# A minibinder for a bacterial nitrogen fixation protein

A leucine on a helix of this bacterial nitrogen fixation protein marked the site, forming a hydrophobic patch with nearby valines and a methionine. Beside it lay strands and a glutamate-bearing loop. Nothing here was measured: the structures were predicted, and each effect on binding was a computational judgment of the modelled interface.

Target sequence: MPERDMKSMCPSAQPEMTGSRVLGVVEGEAGARVRYLSKPLPVDGKVLNLVTPMRPTEVLRIAADCATTACTNFDGTHCTLVQRITRLLPPVVSTLPACHLRPTCRWWHQEKAEACMRCPQIVTTTVAPASVQREVAEPPHL

Starting 82-residue binder: PPSLRGPLTKSEMIRFIIILILSPENLLKEEFVEDIKEVIRLMSPETKKDFKRRMKEFGGDDYYEFYKKFFKEKGLYDYFFQ

Co-folded model of the target and the binder:
């Protein structure tokens, strides 16, 4: 689509998902934080080659089209991942980060600043997650 | 990245290289330049070779030549491009 809807994008996606772009780079390992890029960068072969041999989501925060009904975190109306993020994780910044994705970001439009204050701590692929990070990652049980 | 002091693990070094390549405006910040120089100066020969390879493959010859010029201006050319 030439224009995206206000809830069309997921800020914690996989590189193969539709509309994928690099949102930022993961700095650090313990207490990792995402450094957001100032402009979107499409995920292409050069980006994927750049990060080898690491998995892309270990070092990149990737945004893509929200998969909605195809996503196990989507309950038919809301992203439950961002609900768990706002419920279970502490804020890690005190001001709203600069973010080029925000106008179309589902997490922003659903949970507003509470999501964005917690977003920089999210690493899509965590090698050895703590128990609270596992609880945040787990989709709801039916 | 603000914390550039002390030894970096292999994965931290790869992340550092990726940040430098994807976000080159961090190289232009005066408060970070000397820390970045020190990390680059202490890189192993194999890590320096990997850094140059990643720069060239990601951005092509024009991007690589930009970084060569930048490193020459910062006094780091002989460490990377001999």
């Amino acid at each position: 689509m030439p224009e995206r809807d206000m809830k069309s994008m997921c800020p914690s996606a996989q590189p193969e998902m539709t509309g994928s772009r690099v949102l930022g780079v993961v700095e650090g390992e313990a207490g990792a934080r995402v450094r957001y890029l100032s402009k979107p960068l499409p995920v292409d072969g050069k980006v994927l080659n750049l990060v080898t041999p690491m998995r892309p989501t270990e070092v990149l925060r990737i945004a893509a089209d929200c998969a909605t009904t195809a996503c196990t975190n989507f309950d038919g109306t809301h992203c439950t991942l961002v609900q768990r993020i706002t419920r279970l994780l502490p804020p890690v910044v005190s001001t709203l980060p600069a973010c080029h994705l925000r106008p179309t970001c589902r997490w922003w439009h659903q949970e507003k600043a509470e999501a964005c204050m917690r977003c920089p701590q999210i690493v899509t692929t965590t090698v050895a997650p703590a128990s609270v990070q596992r609880e945040v990652a787990e989709p709801p049980h039916l | 990245p603000p914390s550039l002091r002390g030894p970096l693990t292999k994965s931290e070094m790869i992340r550092f290289i990726i940040i430098l390549i994807l976000s080159p405006e961090n190289l232009l910040k005066e408060e970070f330049v000397e820390d970045i120089k020190e990390v680059i100066r202490l890189m192993s020969p194999e890590t320096k070779k990997d850094f140059k390879r990643r720069m060239k493959e990601f951005g092509g010859d024009d991007y690589y030549e930009f970084y060569k010029k930048f490193f020459k201006e910062k006094g780091l050319y002989d460490y990377f491009f001999q």

Binder helix 1 lay across the patch, and helix 4 met the target helix carrying that leucine, L50. Each variant was compared with the baseline, the best design up to that point. Target residues are labelled as such below, and all others belong to the binder.

## Helices 1 and 4 over the hydrophobic patch

I19L+E25L+R54I was predicted to impair binding severely, leaving no reliable binding pose. I19 had rested on target V25 and E27, while R54 had hydrogen-bonded to the backbone of target L50 and T52. Isoleucine's side chain cannot make those bonds, a plausible cost, though the swaps were not tested separately.

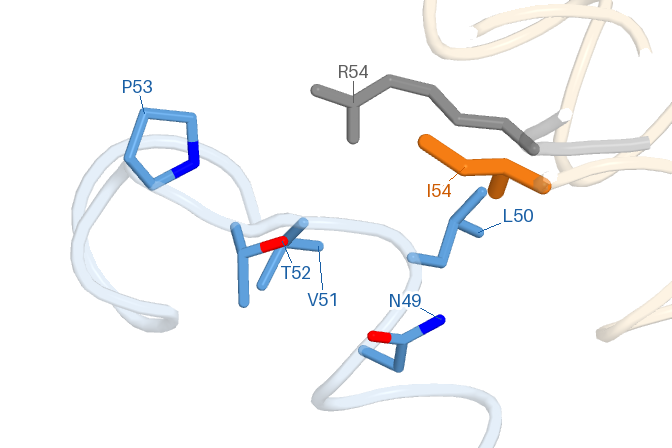
R54I laid onto the baseline pose near target L50 and T52, with the old side chain gray, the new one orange and target residues blue. These views use one predicted model apiece and draw its polar contacts as dashes; only those that persist from model to model count as bonds in the text.

A large predicted loss of binding followed P2I+I14A+F58K, and the complex could not be modelled with confidence. I14 had covered target M54, and F58 had lain against target K46, V47 and L50. Alanine probably left a gap, while lysine would bring positive charge close to target K46.

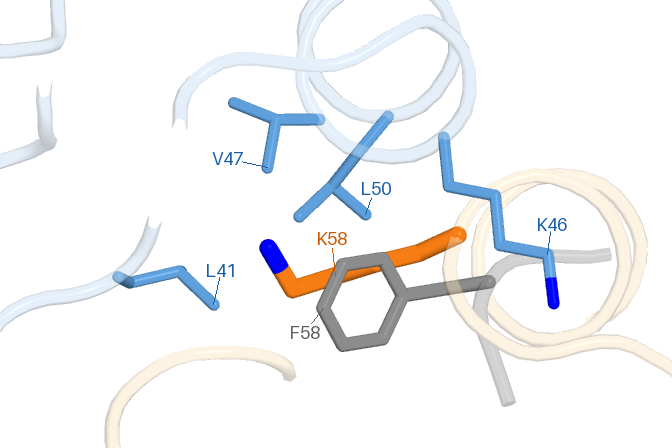
F58K laid onto the baseline pose among target K46, V47 and L50.

R15Q+L22F+E25T was also predicted to impair binding greatly, with no dependable pose. R15 had bonded to the backbone of target V26 and E58, and L22 had fitted against target V25 and L50. Glutamine's shorter reach or phenylalanine's bulk could have been responsible.

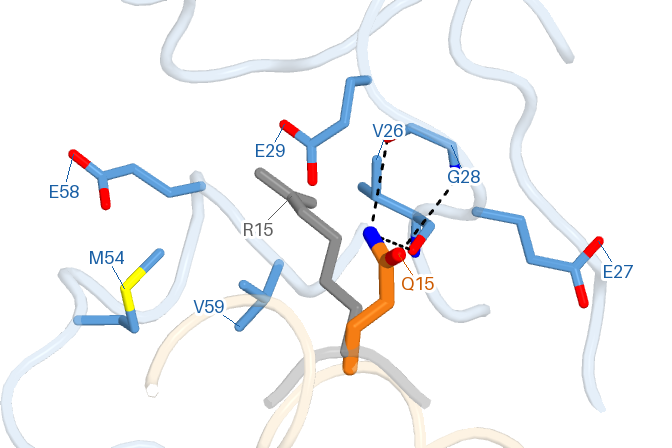
R15Q with target V26, E58 and V59.

With P1I+R15D+R53S, predicted binding fell sharply and the placement became uncertain. P1 had only grazed the target and R53 had no stable contact, so suspicion fell on R15D. Aspartate is short and cannot donate hydrogen bonds to backbone carbonyls as arginine does.

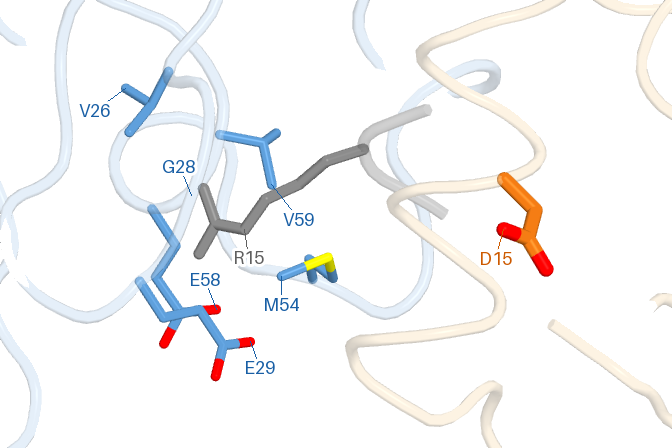
R15D laid onto the baseline pose near target V26, E29 and E58.

I14F+K56R was predicted to improve binding and became the baseline. Where isoleucine had reached only target M54, F14 also met target V51 and V59, and I18 gained contact with target V25. Position 56 made no lasting contact with either side chain, so fuller coverage of the patch by the ring was the likelier explanation.

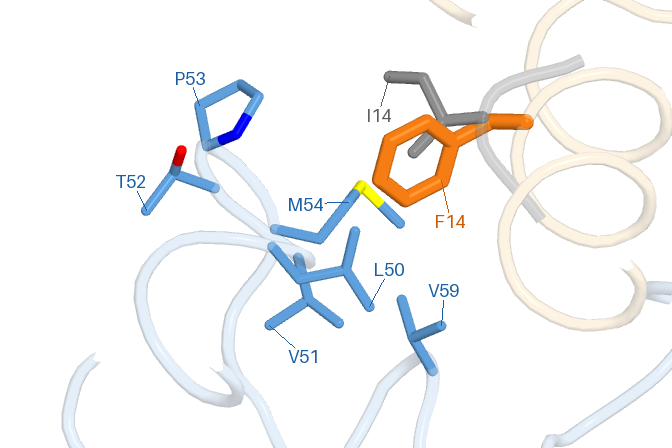
I14F beside target V51, M54 and V59.

For F14W+R15H+I19L, the prediction was a severe impairment of binding. W14 merely brushed target M54, suggesting that the larger ring did not fit where phenylalanine had. H15 kept the backbone bond to target V26 but lost the one to target E58. L19 no longer touched target E27, and E57 lost its bond to target N49.

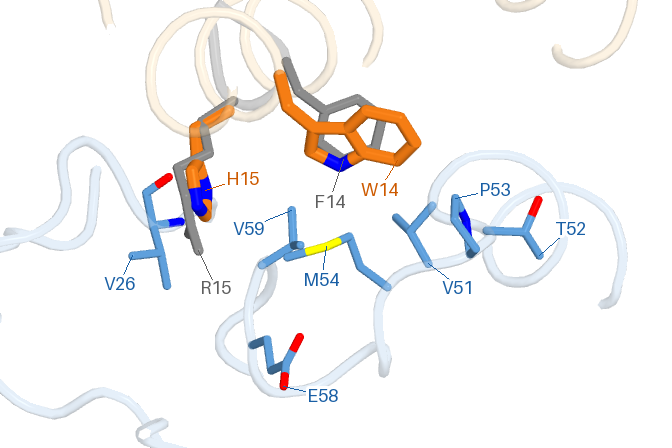
R15H and F14W with target V26, M54, E58 and V59.

E25R+R54M was predicted to impair binding heavily and gave no trustworthy pose. In this baseline E25 had hydrogen-bonded to target S38, and arginine reversed its charge. Methionine could mimic the greasy stem of R54 against target L50, but not its bonds to the backbone, so either swap may have hurt.

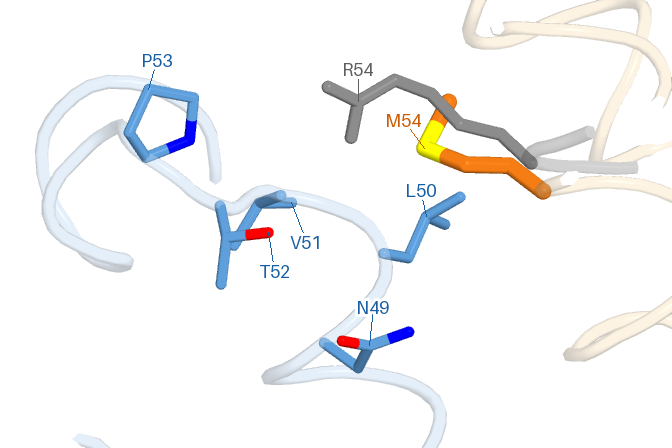
R54M laid onto the baseline pose beside target L50 and T52.

## The strands and loop beside the patch

Binding was predicted to improve with L4Y+I18V+E31V, which was carried forward. L4 had made no steady contact, whereas Y4 lay against target E27 and hydrogen-bonded to it. The smaller V18 traded target L50 for V51 while keeping target V25 and V59, and V31 just grazed target R35.

Nearby, P2 settled against target E27 and G28, and R15 moved a backbone bond from target V26 to G28. This closer hold on the loop may have outweighed the loss of the I19 contact with target R35 and the E25 bond to target S38.

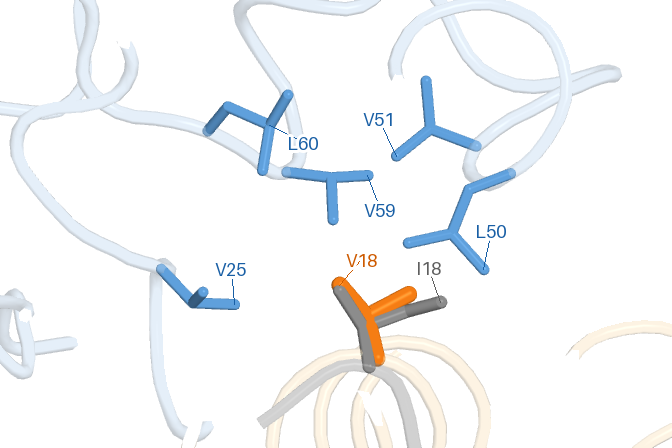
I18V among target V25, L50, V51 and V59.

L22M+F58H was predicted to impair binding badly, and no convincing pose emerged. L22 had nestled among target V25, L41 and L50, with F58 also on target L50. A more flexible chain and a smaller, more polar ring may together have loosened the packing around that leucine.

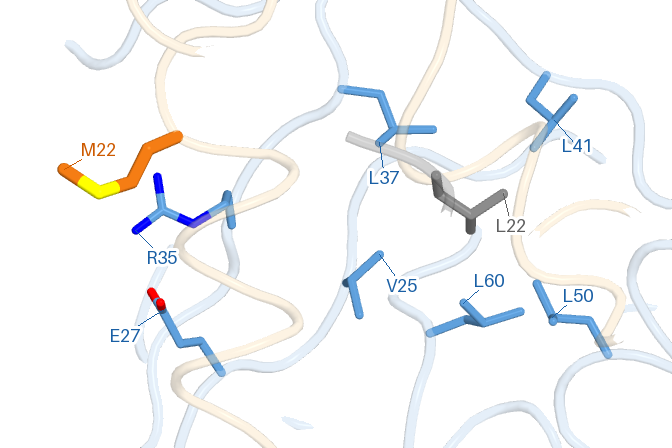
L22M laid onto the baseline pose among target V25, L41 and L50.

R15F+F58Y brought another steep drop in predicted binding, with the pose unresolved. Phenylalanine could not replace the bonds from R15 to the backbone of target G28 and E58. Tyrosine preserved the ring that had rested on target K46, V47 and L50, making it the milder change chemically.

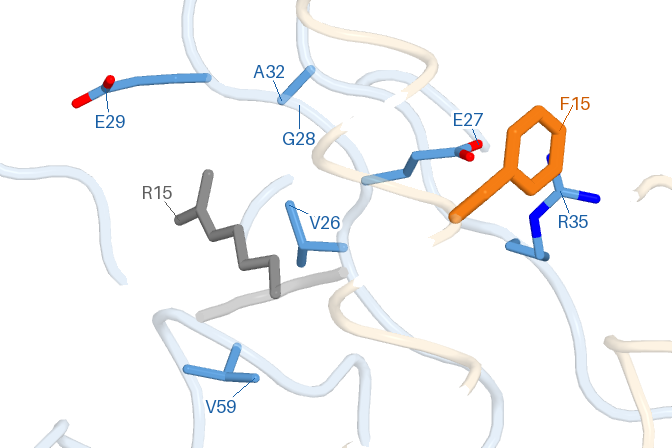
R15F laid onto the baseline pose near target V26, G28 and V59.

S11R+F14I+R15N was predicted to impair binding markedly, even though R11 formed a salt bridge with target E29 and touched target M54. I14 gave up target V51 and V59, and N15 bonded to the backbone of target V26 instead of G28 and E58. N26 also lost a bond to target R35. The new charge pair apparently could not offset these losses.

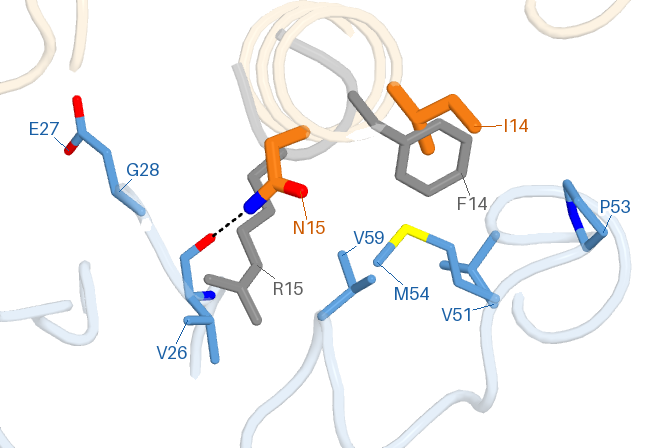
R15N and F14I with target V26, G28, V51, M54 and V59.

E30T+E38N+Y67M was predicted to improve binding and took over as the baseline. T30 replaced a salt bridge to target R35 with a hydrogen bond, while positions 38 and 67 stayed clear of the target. P1 gained contact with target R33, S11 with target E29 and I19 with target R35, but L22 left target V25. These shifts did not clearly explain the gain.

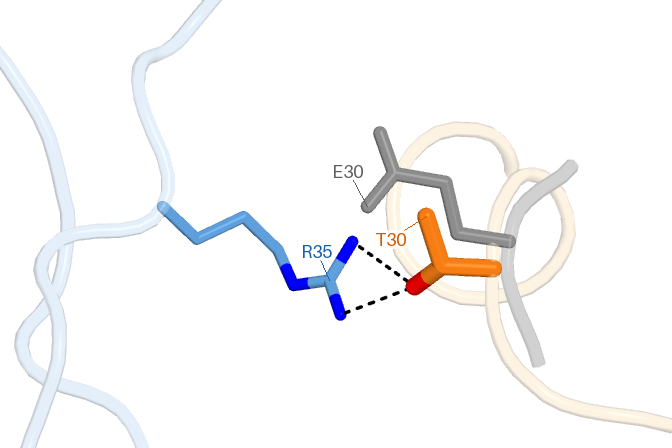
E30T next to target R35.

## Backbone bonds and packing on either side of the patch

A severe impairment of binding was predicted for I19M+R54F, which lacked a credible pose. The branched I19 had sat against target V25, E27 and R35, and methionine may have fitted less firmly. Like the earlier swaps at position 54, phenylalanine removed the donors that had bonded to the backbone of target L50 and T52.

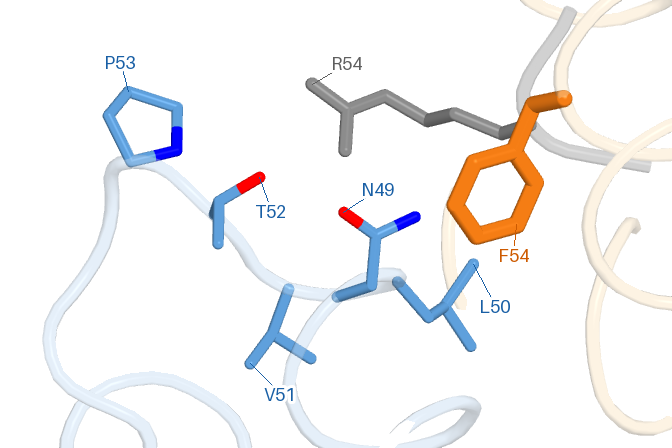
R54F laid onto the baseline pose near target L50, T52 and P53.

T9R+E12Q+L27Q was predicted to impair binding strongly, and its position on the target was uncertain. T9 had hydrogen-bonded to target E29, E12 had lain against target G28 and E29, and L27 had hardly touched the target. Removing the like charge beside target E29 and adding an arginine looked favorable electrostatically, so local shape may have mattered more.

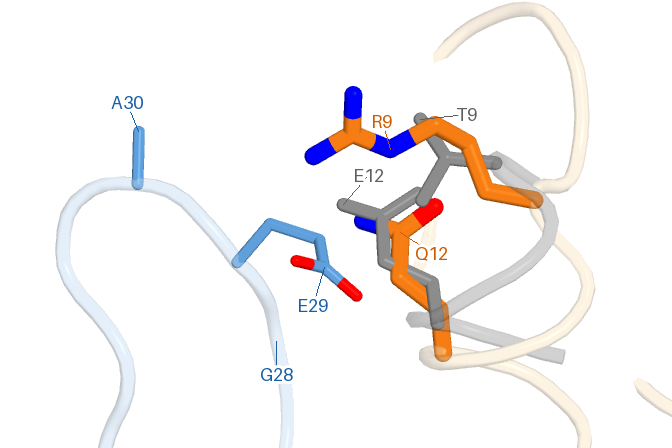
E12Q and T9R beside target G28, E29 and A30.

Predicted binding suffered greatly with F14L+R15H+I19V. L14 met target P53 and M54 but missed target V51 and V59. H15 bonded to the backbone of target V26 rather than G28 and E58, V19 retained only target V25, and Y4 lost target E27. The smaller side chains seemed to weaken the hold on both patch and loop, despite added packing by V18 and L22.

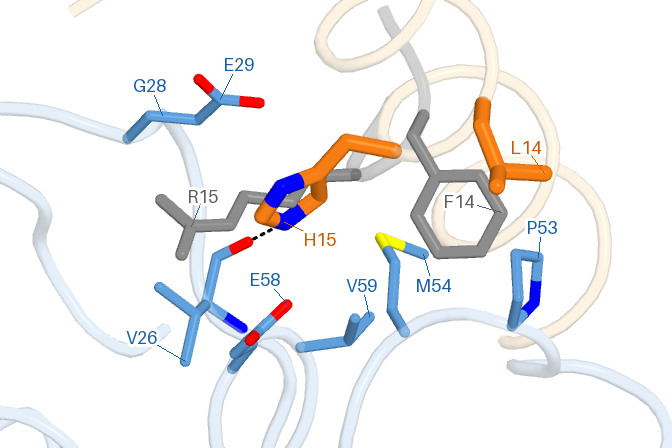
R15H and F14L with target V26, P53, M54 and V59.

I19K+R54F+E57Q was predicted to impair binding drastically, without a well-defined pose. Lysine would place a charge by hydrophobic target V25 and positive target R35, and phenylalanine again removed the R54 backbone bonds. Glutamine could in principle have kept the E57 bond to target N49.

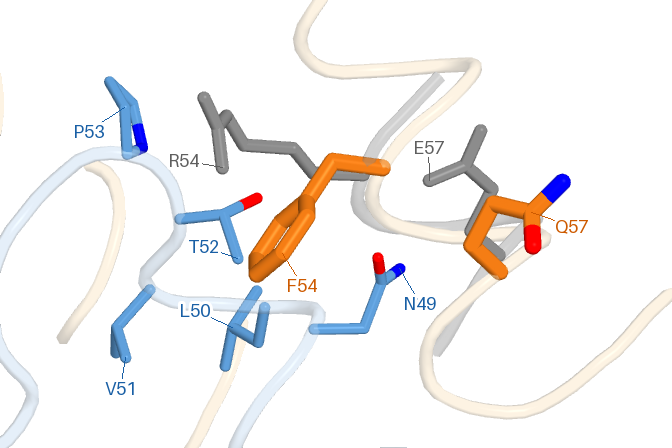
R54F and E57Q laid onto the baseline pose near target N49, L50 and T52.

P1L+R15Q+F58Y left predicted binding essentially unchanged and was not adopted. L1 and Y58 kept their predecessors' contacts. Q15 lost the backbone bond to target E58 but kept the one to target G28, and lay along target V26, E27 and G28. Glutamine and tyrosine were thus tolerated here, which pointed toward R15F as the problem in the earlier R15F+F58Y variant.

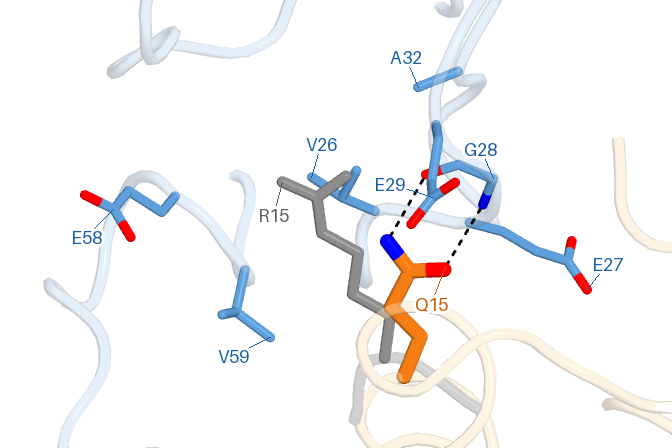
R15Q with target V26, E27, G28 and E58.

With E12Y+R15W+R54H, binding was predicted to be far poorer, and no firm pose was found. Large rings replaced E12 and R15, possibly crowding the loop at target G28 and E29. Histidine was probably too short to reproduce the R54 bonds to the backbone of target L50 and T52.

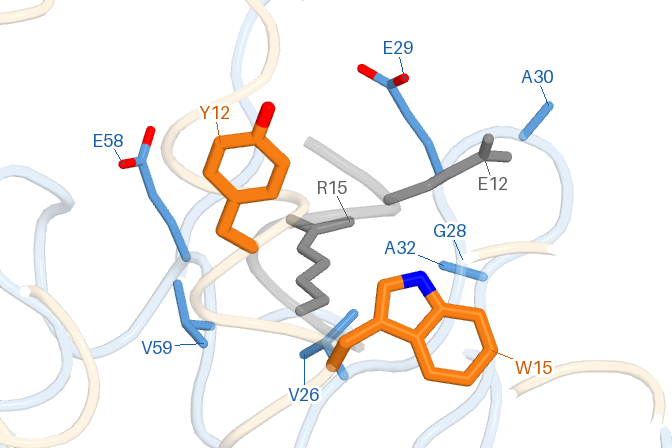
R15W and E12Y laid onto the baseline pose near target V26, G28 and E29.

R15E+I19M+E57Q was predicted to impair binding, plainly but not severely. E15 kept a modelled backbone bond to target G28 but lost the one to target E58, and it added negative charge to an acidic area. M19 exchanged target E27 for L37, while Q57 still bonded to target N49. P2, Y4 and E12 lost packing around the loop, which may explain the decline.

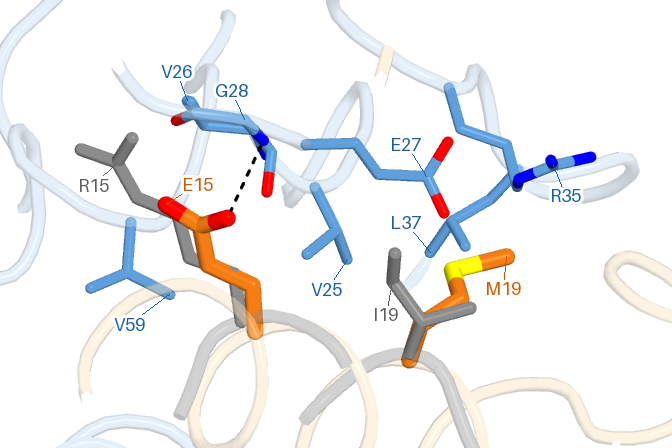
R15E and I19M with target V25, V26, E27, G28, R35 and L37.

## What the target wants from a binder

The best design combined I14F+K56R, L4Y+I18V+E31V and E30T+E38N+Y67M. It had a confidently modelled interface and was predicted to bind far better than the starting design.

Final sequence: PPSYRGPLTKSEMFRFIVILILSPENLLKTVFVEDIKNVIRLMSPETKKDFKRRMREFGGDDYYEFMKKFFKEKGLYDYFFQ

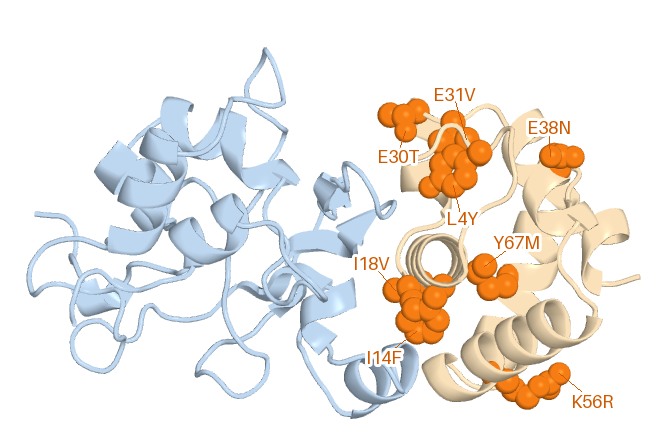
The final complex, with the target pale blue, the binder pale orange and side chains that differ from the start shown as orange spheres.

Because swaps always came in groups, preferences at single positions remained inferences. The predictions favored a closely fitted hydrophobic center: phenylalanine at 14 over target V51, M54 and V59, compact aliphatic residues at 18 and 19 on target V25, and I21, L22 and a phenylalanine or tyrosine at 58 around target L50.

At the edges, they favored long side chains that could donate hydrogen bonds to the target backbone. Arginine at 54 served target L50 and T52, and arginine at 15 served target G28 and E58, with glutamine tolerated at 15 in one setting. Polar contacts completed the rim: Y4 to target E27, T9 to target E29, N26 and T30 to target R35, and E57 to target N49.

The predictions disfavored variants that replaced R54, I19 or L22, put a smaller residue or tryptophan at 14, put a short, acidic or aromatic residue at 15, or put lysine or histidine at 58. Adding positive charge near target E29 did not rescue predicted binding when existing packing and hydrogen bonds were given up.